User: The target is a carrier domain-containing protein from Pseudomonas: MIKSLVAGISLGGRVVGGGSRLVEDLYIDSMNLVELVLEVNNAFGVELSEDEVGEWRTVQDIFDSLVRDV

The starting nanobody is: QVQLVESGGGVVQPGRSLRLSCAASGFTDNIIQIGWYRQAPGKQRELVASILLRKGTINYADSVKGRFTISRDNSKNTMYLQMNSLKPEDTAVYYCATIDPDEDELDFDDHWGQGTQVTVSS

This is the structural model for those sequences.
């Protein structure tokens, strides 16, 4: 789920893994991040806080946020 | 494997009610989220209602708040969506779905039923 959502936002065509860095490896800018958060919230039925999202650096950080919120 | 079967869809007039059921079977131990989603023709599938099973948090789409209610029976094998005050805009295929962590704990898996049609028309 998360990897597919991230791949849909990323333009790189690169394989997305848990260690993939959102900015450095996947080139996700601030507008892409806003879109990603909306897609994650809708897919999981959650409302992630700006503080949590602001700490994201890798795809694993997204998984860790969801585990805490579900 | 989790298997999901929806029932209770149909054709009703505006202002009427329907109750959807979702029967779950298979390996259900790791499920962390259950929900109802819908897809109208030509539109993307959207979340309607969900339960986050660890915290018990329930979420609704703004378009259904106050009209729809998600619930589970005590056995936890059946989930329901009570749909009151139905509008033509609620016309869609309704899916129940579950989310569980995958085995590598780097992502989540989702599981879907076949869908049940709800049509609201005069």
């Amino acid at each position: 789920m998360i990897k597919s959502l991230v791949a849909g936002i990323s333009l790189g065509g690169r394989v997305v893994g848990g260690g993939s860095r959102l900015v450095e490896d996947l080139y996700i800018d601030s507008m892409n991040l806003v879109e990603l958060v909306l897609e994650v919230n809708n897919a999981f039925g959650v409302e992630l806080s700006e503080d949590e999202v602001g700490e994201w650096r890798t795809v694993q950080d997204i998984f860790d946020s969801l585990v805490r919120d579900v | 494997q989790v298997q999901l079967v929806e029932s209770g869809g149909g054709v009703v007039q505006p202002g009427r009610s329907l109750r959807l059921s979702c029967a779950a079977s298979g390996f259900t131990d790791n499920i962390i989220q259950i929900g109802w989603y819908r897809q109208a023709p030509g539109k993307q599938r959207e979340l309607v209602a969900s339960i986050l099973l660890r915290k018990g948090t329930i979420n609704y789409a703004d378009s259904v708040k106050g009209r729809f209610t998600i619930s589970r029976d005590n056995s936890k094998n059946t989930m329901y969506l009570q749909m009151n005050s139905l509008k033509p805009e609620d016309t869609a295929v309704y899916y129940c779905a579950t989310i569980d962590p995958d085995e590598d704990e780097l992502d989540f898996d989702d599981h879907w039923g076949q869908g049940t049609q709800v049509t609201v028309s005069s």

Where do they meet?

Advisor: The site spans the target's Met1 to Lys3, Asn42 to Gly45, and a mostly helical stretch from Gln60 to Val70. All structures and binding outcomes here are computed, not measured. Numbering runs sequentially along each chain, without an antibody scheme.

User: Binder Asp110, in CDR3, rests against target Met1. What does Asp110Leu do?

Advisor: It underperforms the start in silico. No reliable pose emerges, but the result suggests that a polar side chain suits this spot better than a hydrophobic one.

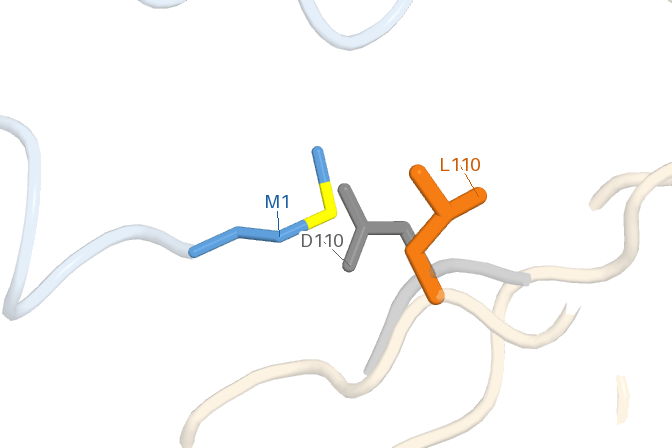
Asp110Leu beside target Met1, with the old side chain gray, the new one orange and the target blue. Only one of the repeated predictions is pictured each time, with dashes for its possible hydrogen bonds; the text follows the consensus of the predictions, so the two can differ.

User: And Ser50Tyr/Ile99Trp? Ser50 in CDR2 grazes target Phe44 and Gly45, while Ile99 in CDR3 contacts Met1 and Phe44.

Advisor: The predicted effect is strongly negative, and the binder cannot be placed confidently. Either large ring might crowd the interface.

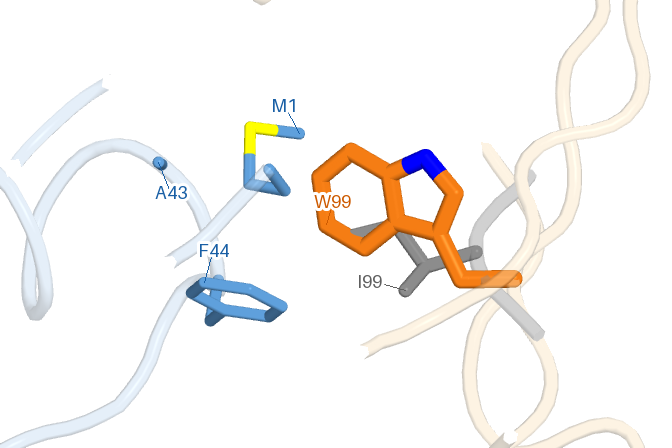
Ile99Trp near target Met1, Ala43 and Phe44.

User: What about Arg54Glu/Asp104Ser? Arg54 in CDR2 meets target Val70; Asp104 in CDR3 has no steady partner.

Advisor: This variant is predicted to weaken binding. Both changes alter charge, but without a dependable pose the cause stays open.

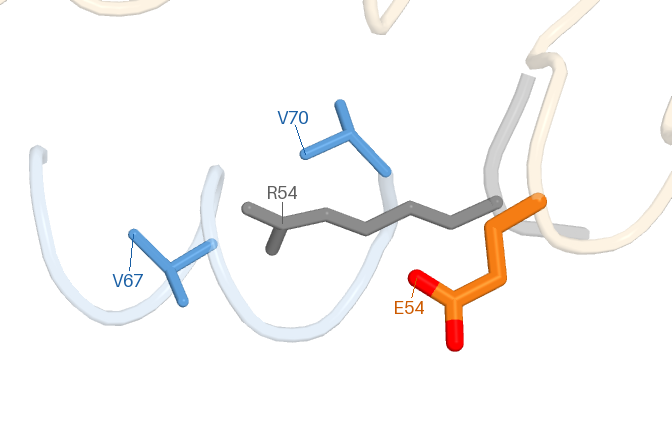
Arg54Glu near target Val67 and Val70.

User: In CDR3, Glu105 brushes target Phe63, and Phe108 sits among Met1, Ile2, Phe44, Phe63 and Leu66. How does Glu105Met/Phe108Ile fare?

Advisor: It underperforms badly in silico, with no trustworthy pose. Isoleucine may fill that hydrophobic pocket less well than a ring, though neither change is isolated.

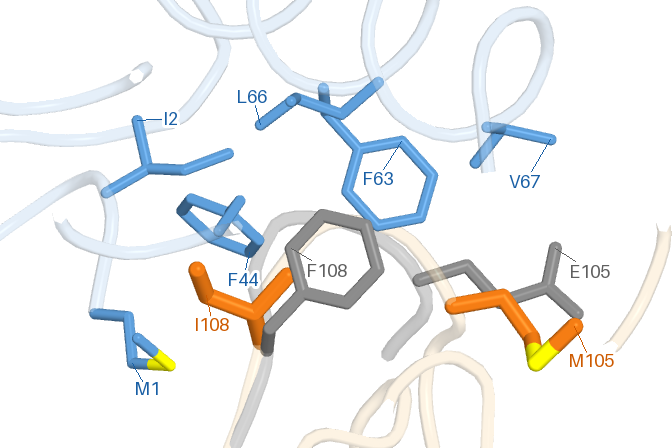
Glu105Met/Phe108Ile laid onto the earlier pose, near target Met1, Phe44 and Phe63.

User: Ile32Gly/Phe108Trp changes that same phenylalanine, plus a CDR1 residue touching target Val70. What happens?

Advisor: Binding is predicted to weaken sharply, and the pose is uncertain. Tryptophan may be too large for the pocket, or glycine may give up useful packing.

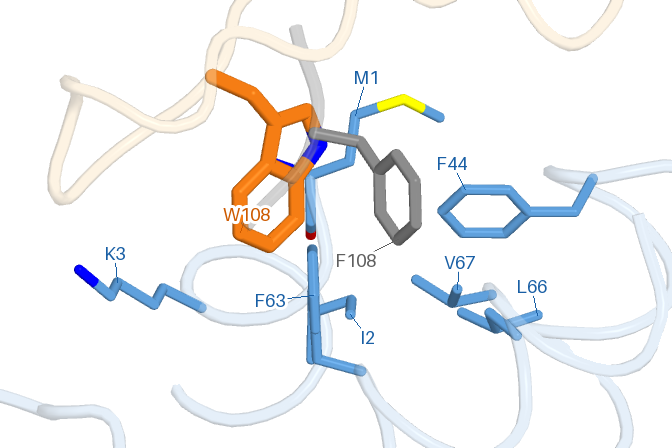
Phe108Trp laid onto the earlier pose, among target Ile2, Phe44, Phe63 and Leu66.

User: What if Glu105Met/Asp110Leu combines the changes beside target Phe63 and Met1?

Advisor: The predicted effect is strongly negative. There is no reliable pose, but the drop exceeds that of Asp110Leu alone, suggesting that methionine adds a cost.

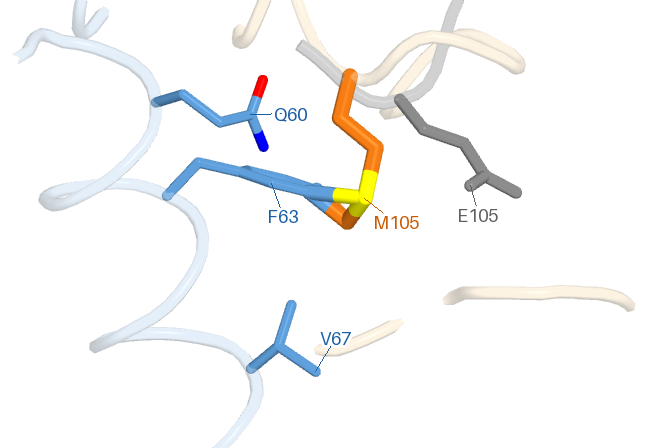
Glu105Met near target Gln60, Phe63 and Val67.

User: Leu106 in CDR3 only skims target Gln60 and Phe63. What does Leu106Gly do?

Advisor: It outperforms the start in silico and becomes the working design. Gly106 still grazes Phe63, while binder Glu105 gains a backbone hydrogen bond and a salt bridge with target Lys3. Removing leucine may let the loop settle closer.

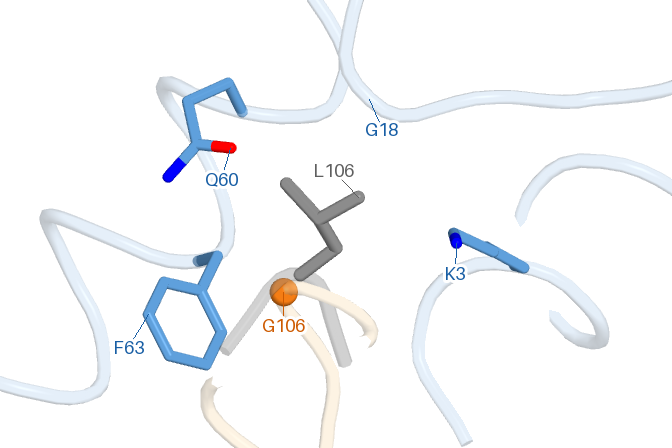
Leu106Gly with target Lys3, Gly18, Gln60 and Phe63.

User: And Arg54Pro/Glu105Arg, replacing binder residues that contact target Val70 and Lys3?

Advisor: It underperforms the working design in silico. Pro54 hardly reaches Val70, and Arg105 keeps the backbone bond to Lys3 without the salt bridge. Either loss could contribute.

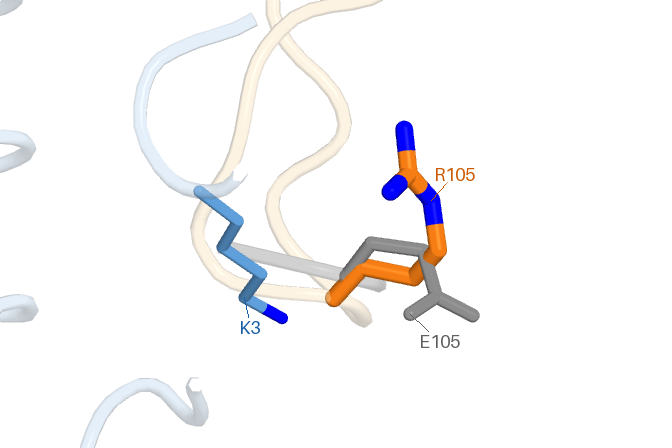
Glu105Arg beside target Lys3.

User: Ile31 in CDR1 has no stable contact, and Glu103 in CDR3 brushes target Phe63. How about Ile31Thr/Glu103Tyr?

Advisor: The predicted effect is negative. Thr31 remains unengaged, while Tyr103 lies against target Gln60 and Phe63 and forms a backbone hydrogen bond with Gly18. The pose shifts, costing binder Gln33 and Tyr37 their bonds to the target backbone at Phe44 and Ala43, which may outweigh the gains.

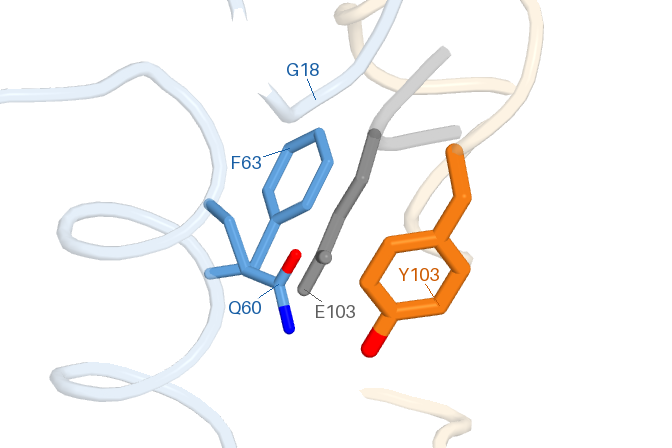
Glu103Tyr near target Gly18, Gln60 and Phe63, with the old binder laid onto the new pose.

User: What about Ser50Arg/Glu105Arg? Binder Ser50 grazes target Gly45, and Glu105 pairs with Lys3.

Advisor: This pair is predicted to strengthen binding and is carried forward. Arg50 hydrogen-bonds to the backbone of target Asn42 and Ala43, which lose their bonds to framework Leu47 and Tyr37. Arginine plausibly suits the exposed carbonyls at this helix end. Arg105 keeps its backbone bond to Lys3 despite the nearby like charge. This variant cannot separate their contributions.

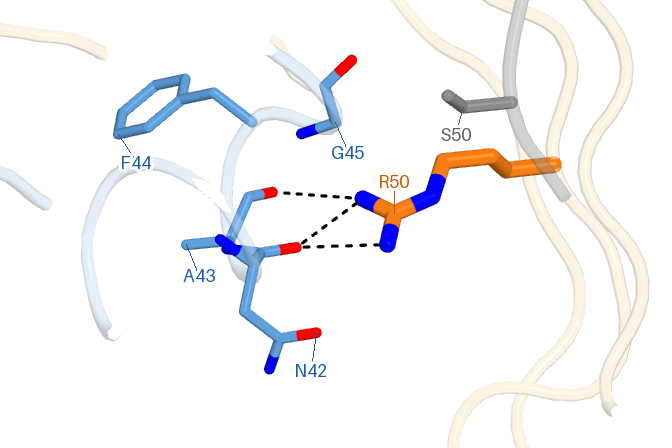
Ser50Arg beside target Asn42, Ala43, Phe44 and Gly45.

User: Binder Ile99 and Asp110 both touch target Met1. What comes of Ile99Trp/Asp110Ile?

Advisor: It underperforms heavily in silico, leaving no credible pose. Crowding at 99 or lost polarity at 110 would each fit the earlier variants.

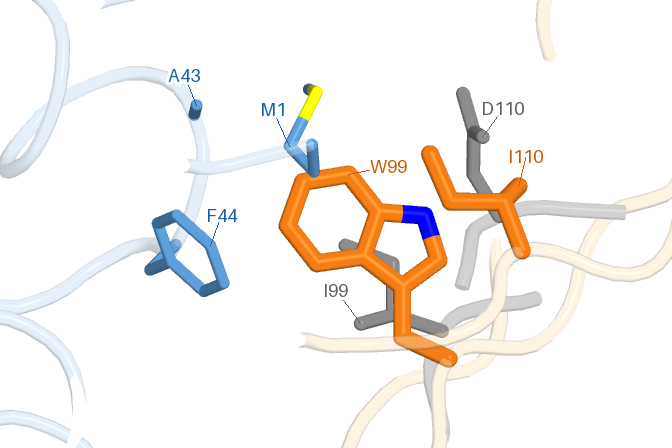
Ile99Trp/Asp110Ile near target Met1, Ala43 and Phe44.

User: Binder Gly106 lightly touches target Gln60 and Phe63. And Gly106Glu?

Advisor: Predicted binding is essentially unchanged, so glycine stays. Glu106 forms a salt bridge with target Lys3 and bonds to the Gly18 backbone, but binder Arg105 loses its bond to Lys3. Gains and losses, here and in CDR2, may cancel.

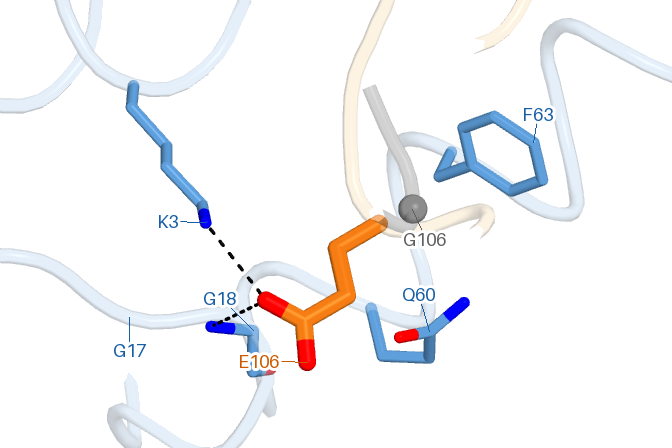
Gly106Glu with target Lys3, Gly18, Gln60 and Phe63.

User: Lys55Arg/Gly106Asn changes that glycine and a CDR2 lysine grazing target Asp69. How does it compare?

Advisor: Binding is predicted to weaken. Arg55 bonds to the Asp69 backbone, and Asn106 bonds to target Gln60 and rests on Phe63. These added contacts do not explain the decline.

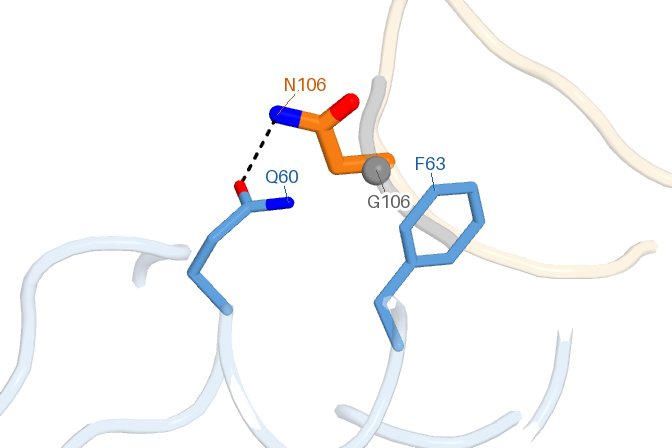
Gly106Asn beside target Gln60 and Phe63.

User: Binder Ile32 contacts target Val70, and Glu103 now lies against Phe63. What does Ile32Val/Glu103Tyr do?

Advisor: The predicted effect is positive, and both changes join the working design. Val32 keeps the Val70 contact, Tyr103 covers target Phe63 and Val67, and binder Pro101 also meets Phe63. A ring may suit this hydrophobic helix face, though the earlier tyrosine variant suggests that context matters.

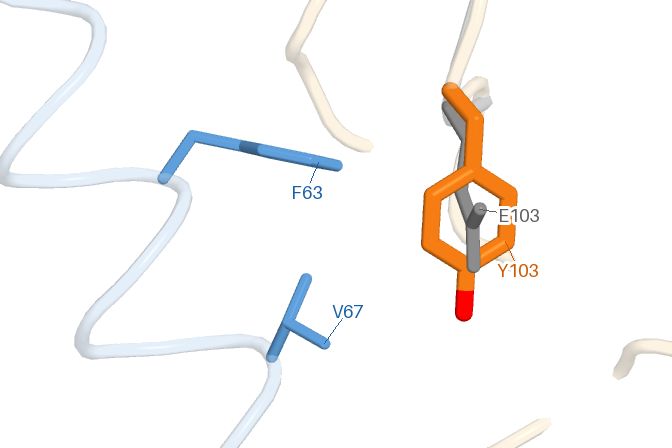
Glu103Tyr beside target Phe63 and Val67.

User: And Gln33Met/Arg54Val? Gln33 in CDR1 hydrogen-bonds to the backbone of target Phe44, while Arg54 leans on Val70.

Advisor: It underperforms by a wide margin in silico. Val54 still reaches Val70, but Met33 has no lasting contact. Losing glutamine's hydrogen bond is a plausible cause, though not an isolated one.

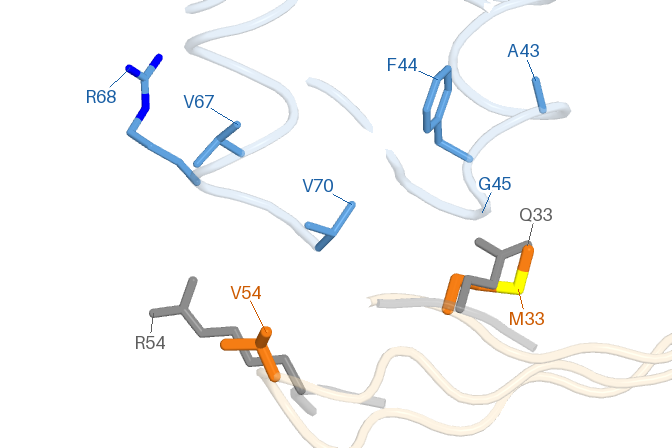
Gln33Met/Arg54Val near target Phe44, Gly45 and Val70.

User: Binder Asp107 bonds to the backbone of target Met1, Ile2 and Lys3, beside Phe108 in its pocket. What about Asp107His/Phe108Leu?

Advisor: This is predicted to weaken binding greatly, with no dependable pose. Histidine may be a poor substitute for a carboxylate facing backbone amides, and leucine may underfill the pocket.

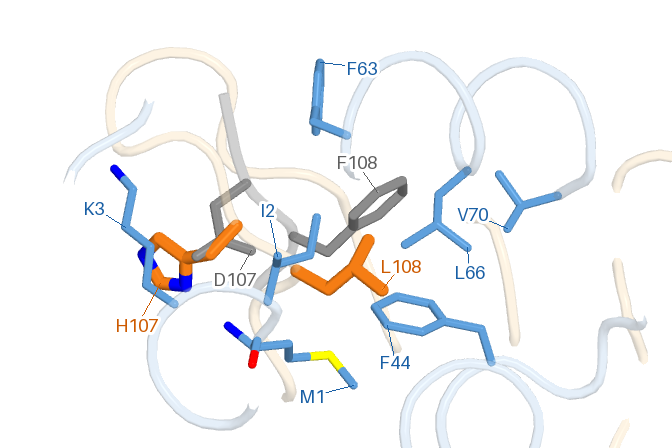
Asp107His/Phe108Leu laid onto the earlier pose, near target Met1, Ile2, Lys3 and Phe44.

User: How does Arg50Ser/Gly106Val fare? Binder Arg50 bonds to target Asn42 and Ala43; Gly106 skims Ile2, Gln60 and Phe63.

Advisor: The predicted effect is large and negative, and the placement is unreliable. Serine probably cannot reach those carbonyls, and branched valine may strain the loop.

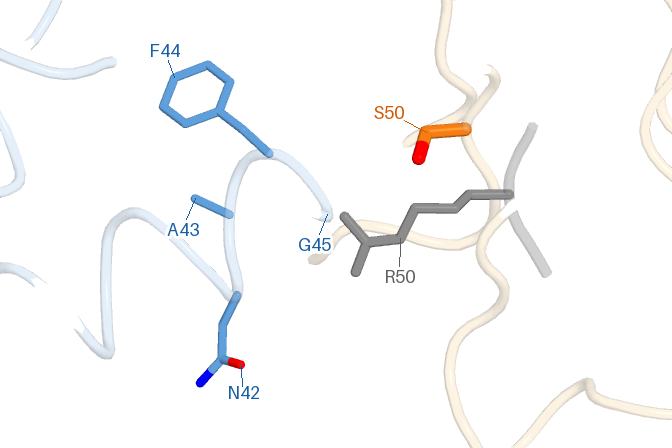
Arg50Ser beside target Asn42, Ala43, Phe44 and Gly45.

User: Binder Arg105 has a backbone hydrogen bond with target Lys3. What does Arg105Glu do alone?

Advisor: It underperforms severely in silico and yields no convincing pose. Arginine is therefore favored in this background, although glutamate paired with Lys3 earlier. The contacts do not explain why.

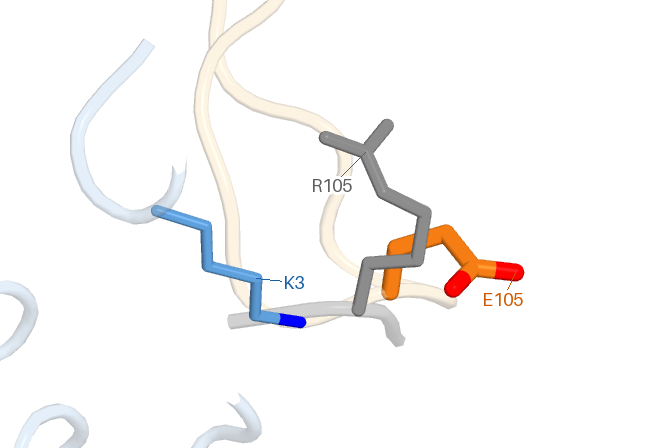
Arg105Glu laid onto the earlier pose, beside target Lys3.

User: Which design ranks highest overall?

Advisor: The one carrying Ile32Val/Ser50Arg/Glu103Tyr/Glu105Arg/Leu106Gly far outperforms the start in silico, with moderate confidence in its predicted interface.

Its sequence is: QVQLVESGGGVVQPGRSLRLSCAASGFTDNIVQIGWYRQAPGKQRELVARILLRKGTINYADSVKGRFTISRDNSKNTMYLQMNSLKPEDTAVYYCATIDPDYDRGDFDDHWGQGTQVTVSS

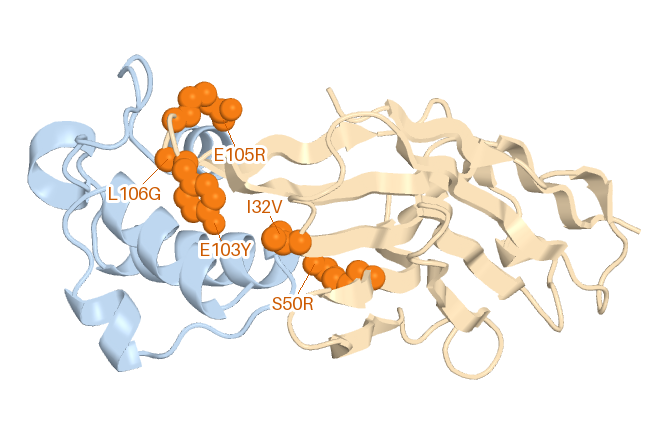
The final complex, with the target pale blue, the binder pale orange and side chains that differ from the start as orange spheres.

User: What does this target want from a binder?

Advisor: The predictions favor a hydrophobic core bordered by hydrogen bonds to the target's backbone. Binder Phe108 fills the pocket around target Ile2, Phe44 and Phe63, while Tyr103 and Val32 cover the neighboring hydrophobic surface. Around them, binder Asp107 holds the target's N-terminal backbone, and Gln33 and Arg50 reach the backbone from Asn42 to Phe44. Much of this rests on paired changes.

Single changes support the binder's Asp110, Arg105 in the final background, and glycine at 106, where glutamate does about as well. The predictions disfavor hydrophobic replacements at 110, and variants that put tryptophan at 99 or replace Phe108, Asp107 or Gln33. Extra contacts alone do not ensure better predicted binding, especially when existing backbone bonds are lost.